The starting design is an antibody Fv set against a mostly helical surface of its target, a sequence from a Pantoea glycogen/starch/alpha-glucan phosphorylase.

Target: MKYDNDNEIRALVGAVVSDLIKAGEPVHFHDITDALFRLSEETRDSRLKSLCQEAIAFFTRKMH

Starting design: VH: QVQLVQSGAEVKKPGASVKVSCKASGYTFTSYIIHWVRQAPGQGLEWMGYIDPRYDHTKYNEKFKGKATMTSDTSASTAYMELSSLRSDDTAVYYCARGDWDVLLSFAYWGQGTTVTVSS VL: DIVMTQSPSTLSASVGDRVTITCKASQSVYDLLAWYQQKPGKAPKLLISDADNLQSGVPSRFSGSGSGTEFTLTISSLQPDDFATYFCQQVLQRPFTFGQGTKLEIK

Co-folded model of the target and the binder:
Amino acid sequence: MKYDNDNEIRALVGAVVSDLIKAGEPVHFHDITDALFRLSEETRDSRLKSLCQEAIAFFTRKMH
Amino acid sequence: QVQLVQSGAEVKKPGASVKVSCKASGYTFTSYIIHWVRQAPGQGLEWMGYIDPRYDHTKYNEKFKGKATMTSDTSASTAYMELSSLRSDDTAVYYCARGDWDVLLSFAYWGQGTTVTVSS
Amino acid sequence: DIVMTQSPSTLSASVGDRVTITCKASQSVYDLLAWYQQKPGKAPKLLISDADNLQSGVPSRFSGSGSGTEFTLTISSLQPDDFATYFCQQVLQRPFTFGQGTKLEIK
Repeated sequence: MKYDNDNEIRALVGAVVSDLIKAGEPVHFHDITDALFRLSEETRDSRLKSLCQEAIAFFTRKMH
Repeated sequence: QVQLVQSGAEVKKPGASVKVSCKASGYTFTSYIIHWVRQAPGQGLEWMGYIDPRYDHTKYNEKFKGKATMTSDTSASTAYMELSSLRSDDTAVYYCARGDWDVLLSFAYWGQGTTVTVSS
Repeated sequence: DIVMTQSPSTLSASVGDRVTITCKASQSVYDLLAWYQQKPGKAPKLLISDADNLQSGVPSRFSGSGSGTEFTLTISSLQPDDFATYFCQQVLQRPFTFGQGTKLEIK
């Protein structure tokens, strides 16, 4: 459902950002998209791959 | 004003190497990824890869691994792309390009292009 | 790799015409699709990002639409300055692939 997918996207982005923040460096927007690209490329889980791609599209659109 | 100014045209023989530069100005160089795009004569555009100059992290299109090496010099605000073992089919115009903060994945700014001609 | 296919490859039109150029992706790219204009001897110019986001300084006669696998670039009333080659590009998945281009020529 749309609501469930939106919550999963936000959770995924939050997890990515949390991991980047743990590195102690300032987080640029392209760090977030690069992490999502990498995860989508490395996973064998088609659901997670689609979620990463949706998150990239969602994040990029929100930048407008 | 964001500008990407590339080095001048090069004529090379097969087997040689060439290093194209892309000097950035008007923004904080380490805050944006620099992409490289190729256009062979009369042909379309091909994404070659990019460099994140903050970390010198690169991602290459598999087609160009081993052909292209992307580097940067943050003190000079300049990105470089070296092409090795040149062949005649490496003849092309090579562009550097950058996204914008709100158009991260699309190329809002382009260098003027560097023509590399490989001929015997 | 995601294959981007443009149609037509060449389009002849007159000043004042409404023209559309189509871009088809081999798999869904959501709305992560850009359009570029290129004139001979010049670098490409970004017209539209995210399928429908018109870039600053681009005339309002340009518009983009579509999502998933099928996208269109529309010029509502063609002007002399619009004769150029147009490329689409997907930015969902690396390598970021371009369409083969559509050359828009004077009829």

Every structure and binding outcome here is predicted, and none is measured. Numbering is sequential along each chain, and antibody residues are marked heavy or light.

Heavy L104 rests on target F29 and F59, while heavy L105 and light F96 meet target F37. Light Y30, L32 and L92 cover the target helix from Q53 to T60. Heavy R54, heavy K59 and light R94 form salt bridges with an acidic stretch comprising target D31, D34 and E41.

## Light Y30L

Q: Is any binding penalty predicted for light Y30L?

A: Yes, a large one. The CDR-L1 tyrosine lies across target Q53, E54 and A57, and with leucine the complex cannot be modelled reliably. Losing the ring's broad surface may be the cause.

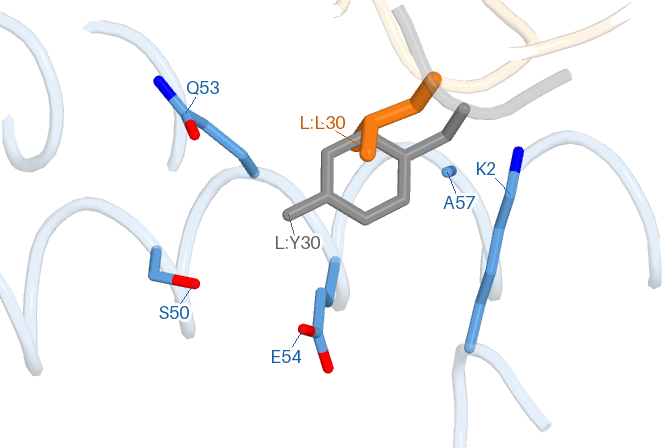
Light Y30L near target Q53, E54 and A57, with the old side chain gray, the new one orange and target residues blue. The close-ups each come from a single predicted structure, whose polar contacts are dashed; only those that persist from model to model count as bonds in the text.

## Light Y30R

Q: Is the light Y30R mutant expected to gain or lose affinity?

A: Expected to lose a great deal. Arginine could in principle pair with target E54, yet no dependable binding mode emerges. A flexible, charged chain seems a poor substitute for the tyrosine's packing.

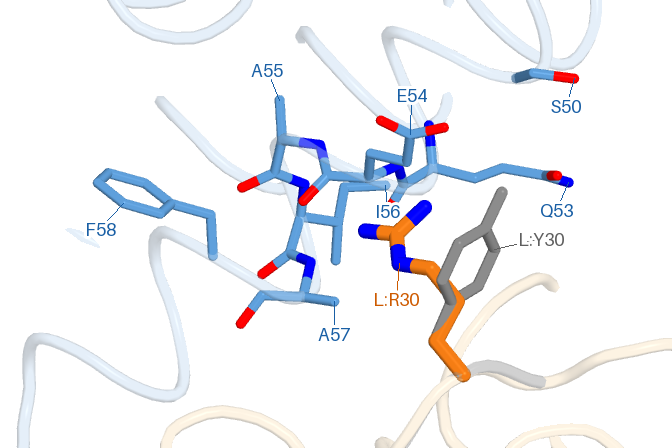
Light Y30R laid onto the earlier pose, near target Q53, E54 and A57.

## Light L92A

Q: After light L92A, does predicted binding go down?

A: Yes, sharply. The CDR-L3 leucine leans on target Q53, and the mutant's placement is uncertain. Alanine is probably too short to fill that space.

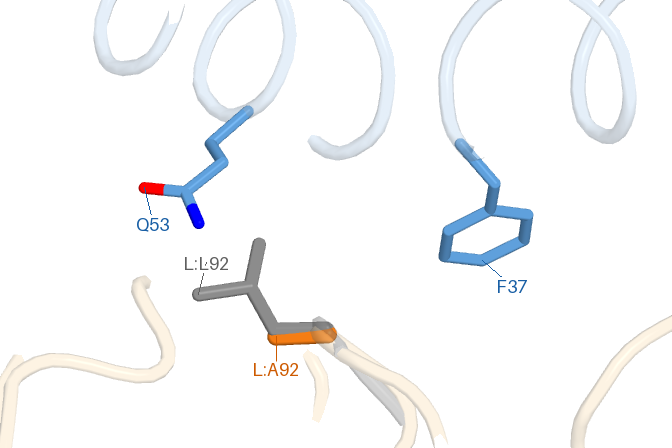
Light L92A laid onto the earlier pose, near target F37 and Q53.

## Heavy W101Y

Q: Is heavy W101Y expected to enhance or reduce affinity?

A: To reduce it greatly. The CDR-H3 tryptophan sits against target M63, and tyrosine yields no convincing complex. The starting design may depend on the larger ring's nonpolar contact.

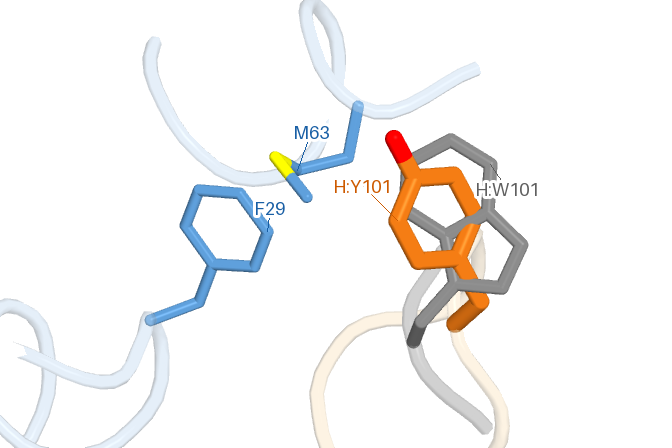
Heavy W101Y laid onto the earlier pose, near target F29 and M63.

## Light L92I

Q: Is light L92I predicted to bind less well than the starting design?

A: No, far better, and it becomes the best design so far. Isoleucine keeps the contact with target Q53 and adds target I56. Branching closer to the backbone probably fits this hydrophobic spot more snugly. Elsewhere, heavy R54 gains a hydrogen bond to target H30.

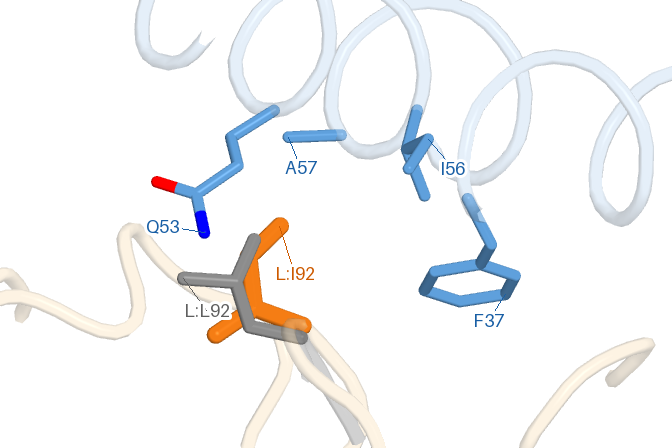
Light L92I with target F37, Q53, I56 and A57.

## Heavy Y32N

Q: With light I92 in place, does heavy Y32N carry a predicted penalty?

A: None to speak of, and no bonus, so tyrosine stays. This CDR-H1 residue only grazes target H30, and asparagine makes no lasting contact, so little seems at stake. Light N53 loses its hydrogen bond to target H64 without evident cost.

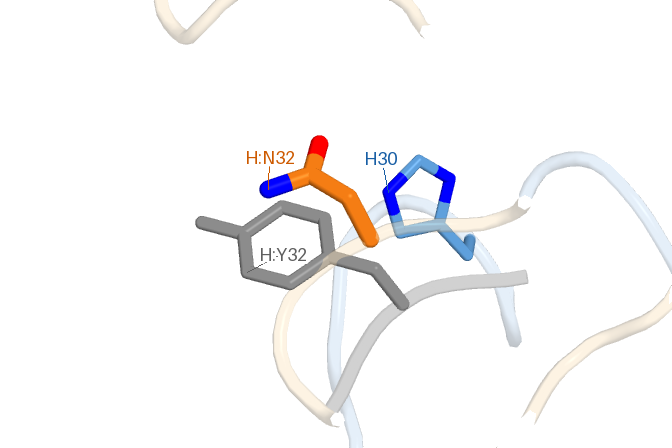
Heavy Y32N beside target H30.

## Light Q93L

Q: Is the light Q93L mutant predicted to gain or lose affinity?

A: A substantial loss is predicted. The CDR-L3 glutamine hydrogen-bonds to target Q53, and the mutant has no trustworthy pose. Leucine cannot make that bond, and its branched shape may also fit poorly.

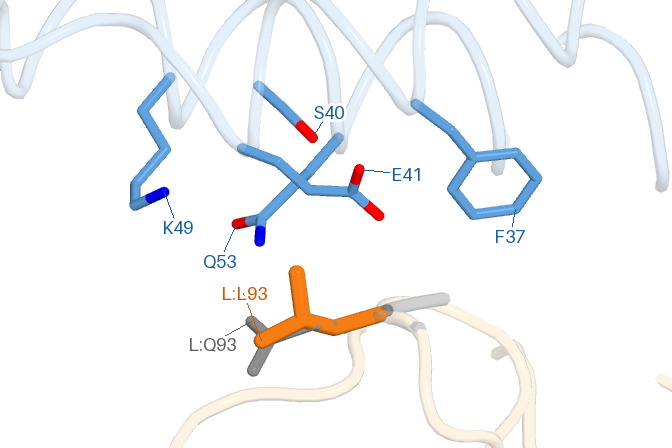
Light Q93L with target F37, K49 and Q53.

## Light I92N

Q: Does modelled binding fall after light I92N?

A: Yes, steeply. Isoleucine nestles against target Q53 and I56, whereas asparagine leaves the docking in doubt. A polar amide presumably suits this nonpolar contact badly.

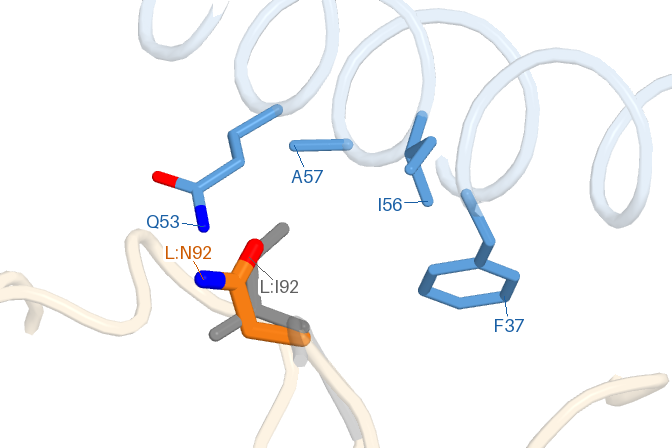
Light I92N laid onto the earlier pose, near target Q53 and I56.

## Light D31Y

Q: Should we expect light D31Y to strengthen or weaken binding?

A: Expect much weaker binding. The CDR-L1 aspartate forms a salt bridge with target R61, and the mutant cannot be placed with confidence. Lost charge, added bulk or both could be responsible.

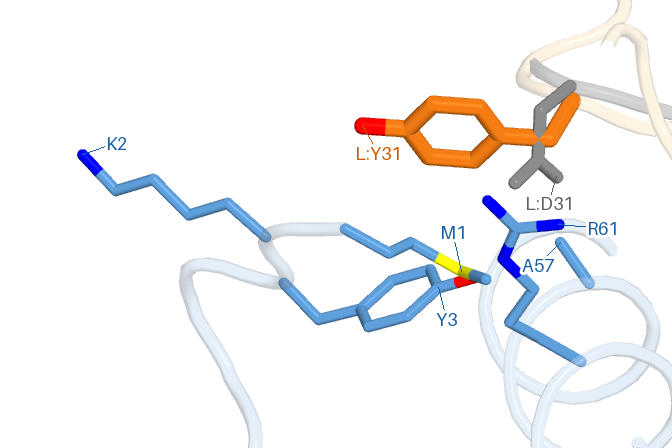
Light D31Y laid onto the earlier pose, near target A57 and R61.

## Light D52H

Q: Is light D52H predicted to bind less well than the best design so far?

A: No, about as well, and it is not kept. The CDR-L2 aspartate also pairs with target R61, while histidine finds no stable partner. That bridge appears dispensable, although a new contact between heavy L104 and target M63 may compensate.

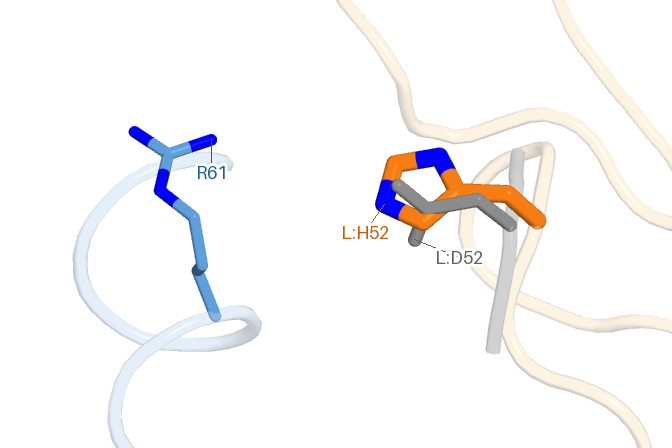
Light D52H beside target R61.

## Light Q93M

Q: Any computed binding penalty from light Q93M?

A: Neither penalty nor bonus, so glutamine stays. Methionine gives up the hydrogen bond to target Q53 and only brushes that residue and target F37. Heavy R54 also loses its bond to target H30. Since unbranched methionine is tolerated, leucine's trouble here is more plausibly shape than the missing bond.

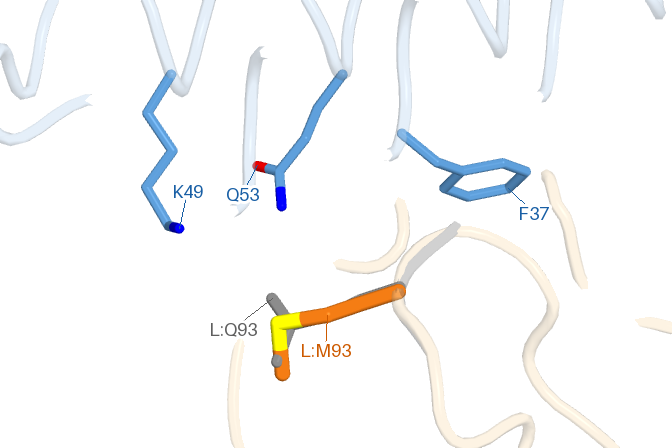
Light Q93M with target F37, K49 and Q53.

## Heavy Y55R

Q: Is the heavy Y55R mutant expected to gain or lose affinity?

A: Expected to gain, and the mutation is carried forward. The CDR-H2 tyrosine hardly reaches target E25, but arginine forms salt bridges with target E25 and D31, and heavy R54 now pairs with target E25 too. Better charge matching apparently outweighs two lost hydrogen bonds, from heavy R54 to target H30 and from the heavy D102 backbone to target H64.

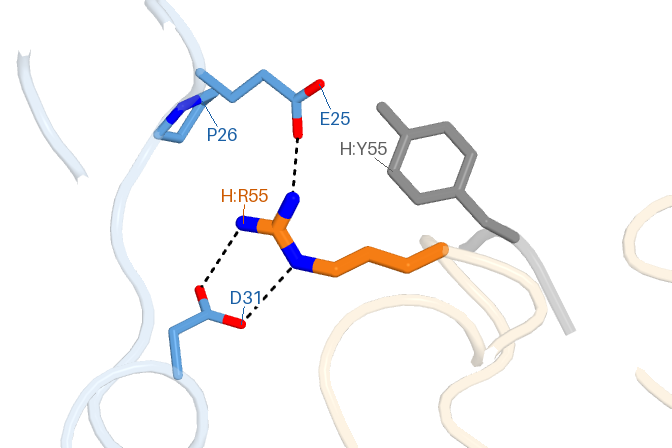
Heavy Y55R with target E25, P26 and D31.

## Heavy W101Y revisited

Q: With light I92 and heavy R55 present, does heavy W101Y lower predicted binding?

A: No, it stays about level, and tryptophan is retained. Here tryptophan only skims target F29 and M63, while tyrosine settles against both. The improved interface may rely less on this position than the starting one does.

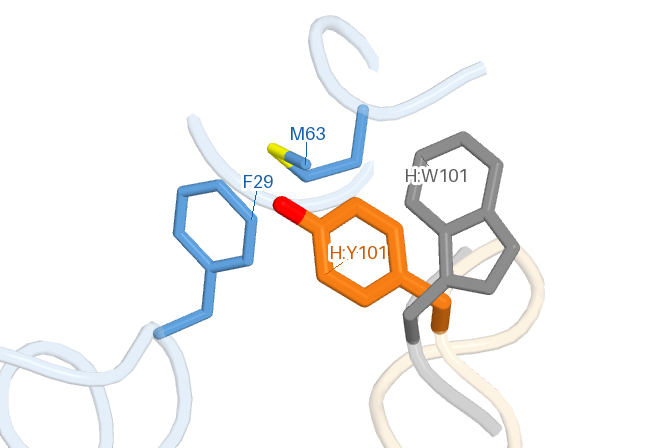
Heavy W101Y with target F29 and M63.

## Light Y30I

Q: Is light Y30I expected to enhance or reduce affinity?

A: Neither, so tyrosine remains. Isoleucine covers the same target residues, Q53, E54 and A57. Light L32 picks up target I56 and T60, while light I92 lets go of target I56. A ring is thus not essential in this design. The contrast with leucine and arginine could reflect side-chain shape or the improved background.

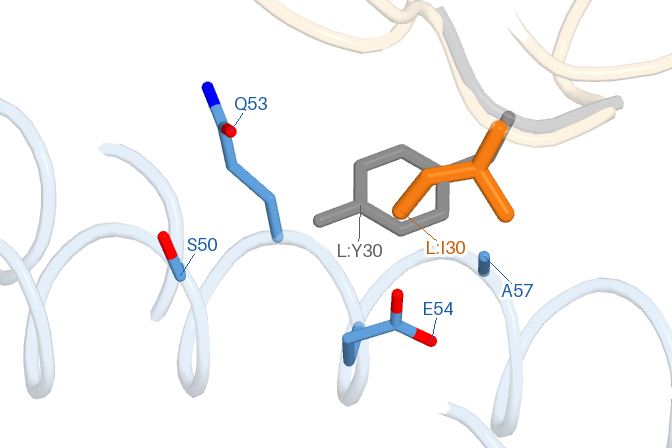
Light Y30I with target Q53, E54 and A57.

## Heavy Y50K

Q: Is heavy Y50K predicted to bind less well than the best design so far?

A: No, better, and it is kept. In CDR-H2, tyrosine's hydrogen bond to target D34 becomes a lysine salt bridge, probably a better match for this acidic stretch. Light L32 also gains contact with target I56 and T60, while heavy R55 loses its bridge to target E25.

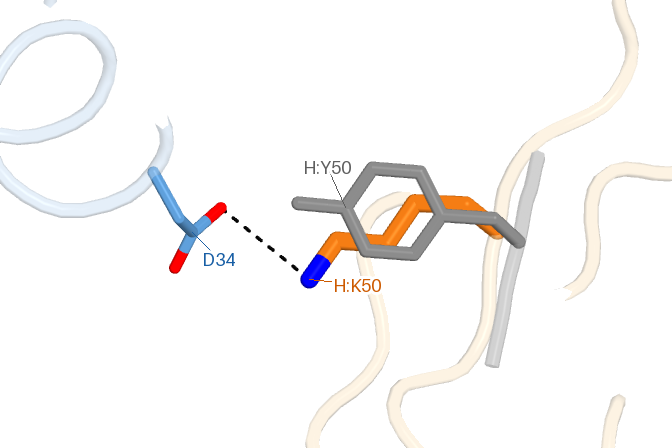
Heavy Y50K beside target D34.

## What the target wants

The best design overall combines light L92I, heavy Y55R and heavy Y50K, and is predicted to bind far better than the start.

Final design: VH: QVQLVQSGAEVKKPGASVKVSCKASGYTFTSYIIHWVRQAPGQGLEWMGKIDPRRDHTKYNEKFKGKATMTSDTSASTAYMELSSLRSDDTAVYYCARGDWDVLLSFAYWGQGTTVTVSS VL: DIVMTQSPSTLSASVGDRVTITCKASQSVYDLLAWYQQKPGKAPKLLISDADNLQSGVPSRFSGSGSGTEFTLTISSLQPDDFATYFCQQVIQRPFTFGQGTKLEIK

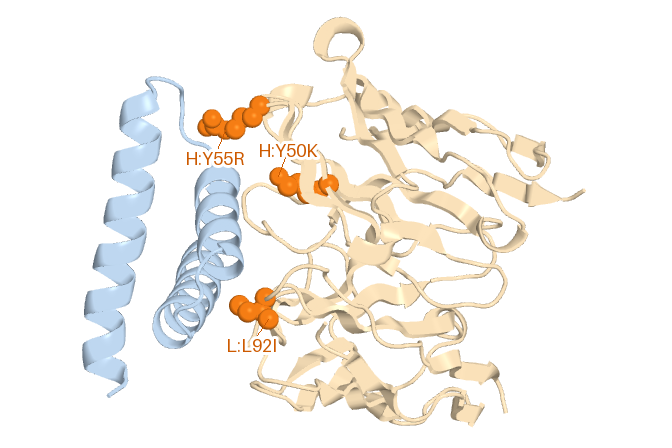
The final complex, with the target pale blue, the binder pale orange and the mutated side chains as orange spheres.

The predictions favor positive charge facing target E25, D31, D34 and E41, supplied by heavy K50, R54, R55 and K59 and by light R94. Opposite target R61, they favor keeping the acidic light D31.

They also favor close nonpolar packing: heavy L104 on target F29, F59 and M63, heavy L105 and light F96 on target F37, and light Y30, L32 and I92 along the target helix around I56. Isoleucine is the best residue tried at light 92, and light 93 accepts glutamine or methionine.

The choices to avoid are alanine or asparagine at light 92, leucine at light 93, tyrosine at light 31 and, at least in the starting design, leucine or arginine at light 30. As heavy W101Y shows, a mutation's predicted cost can depend on the rest of the interface.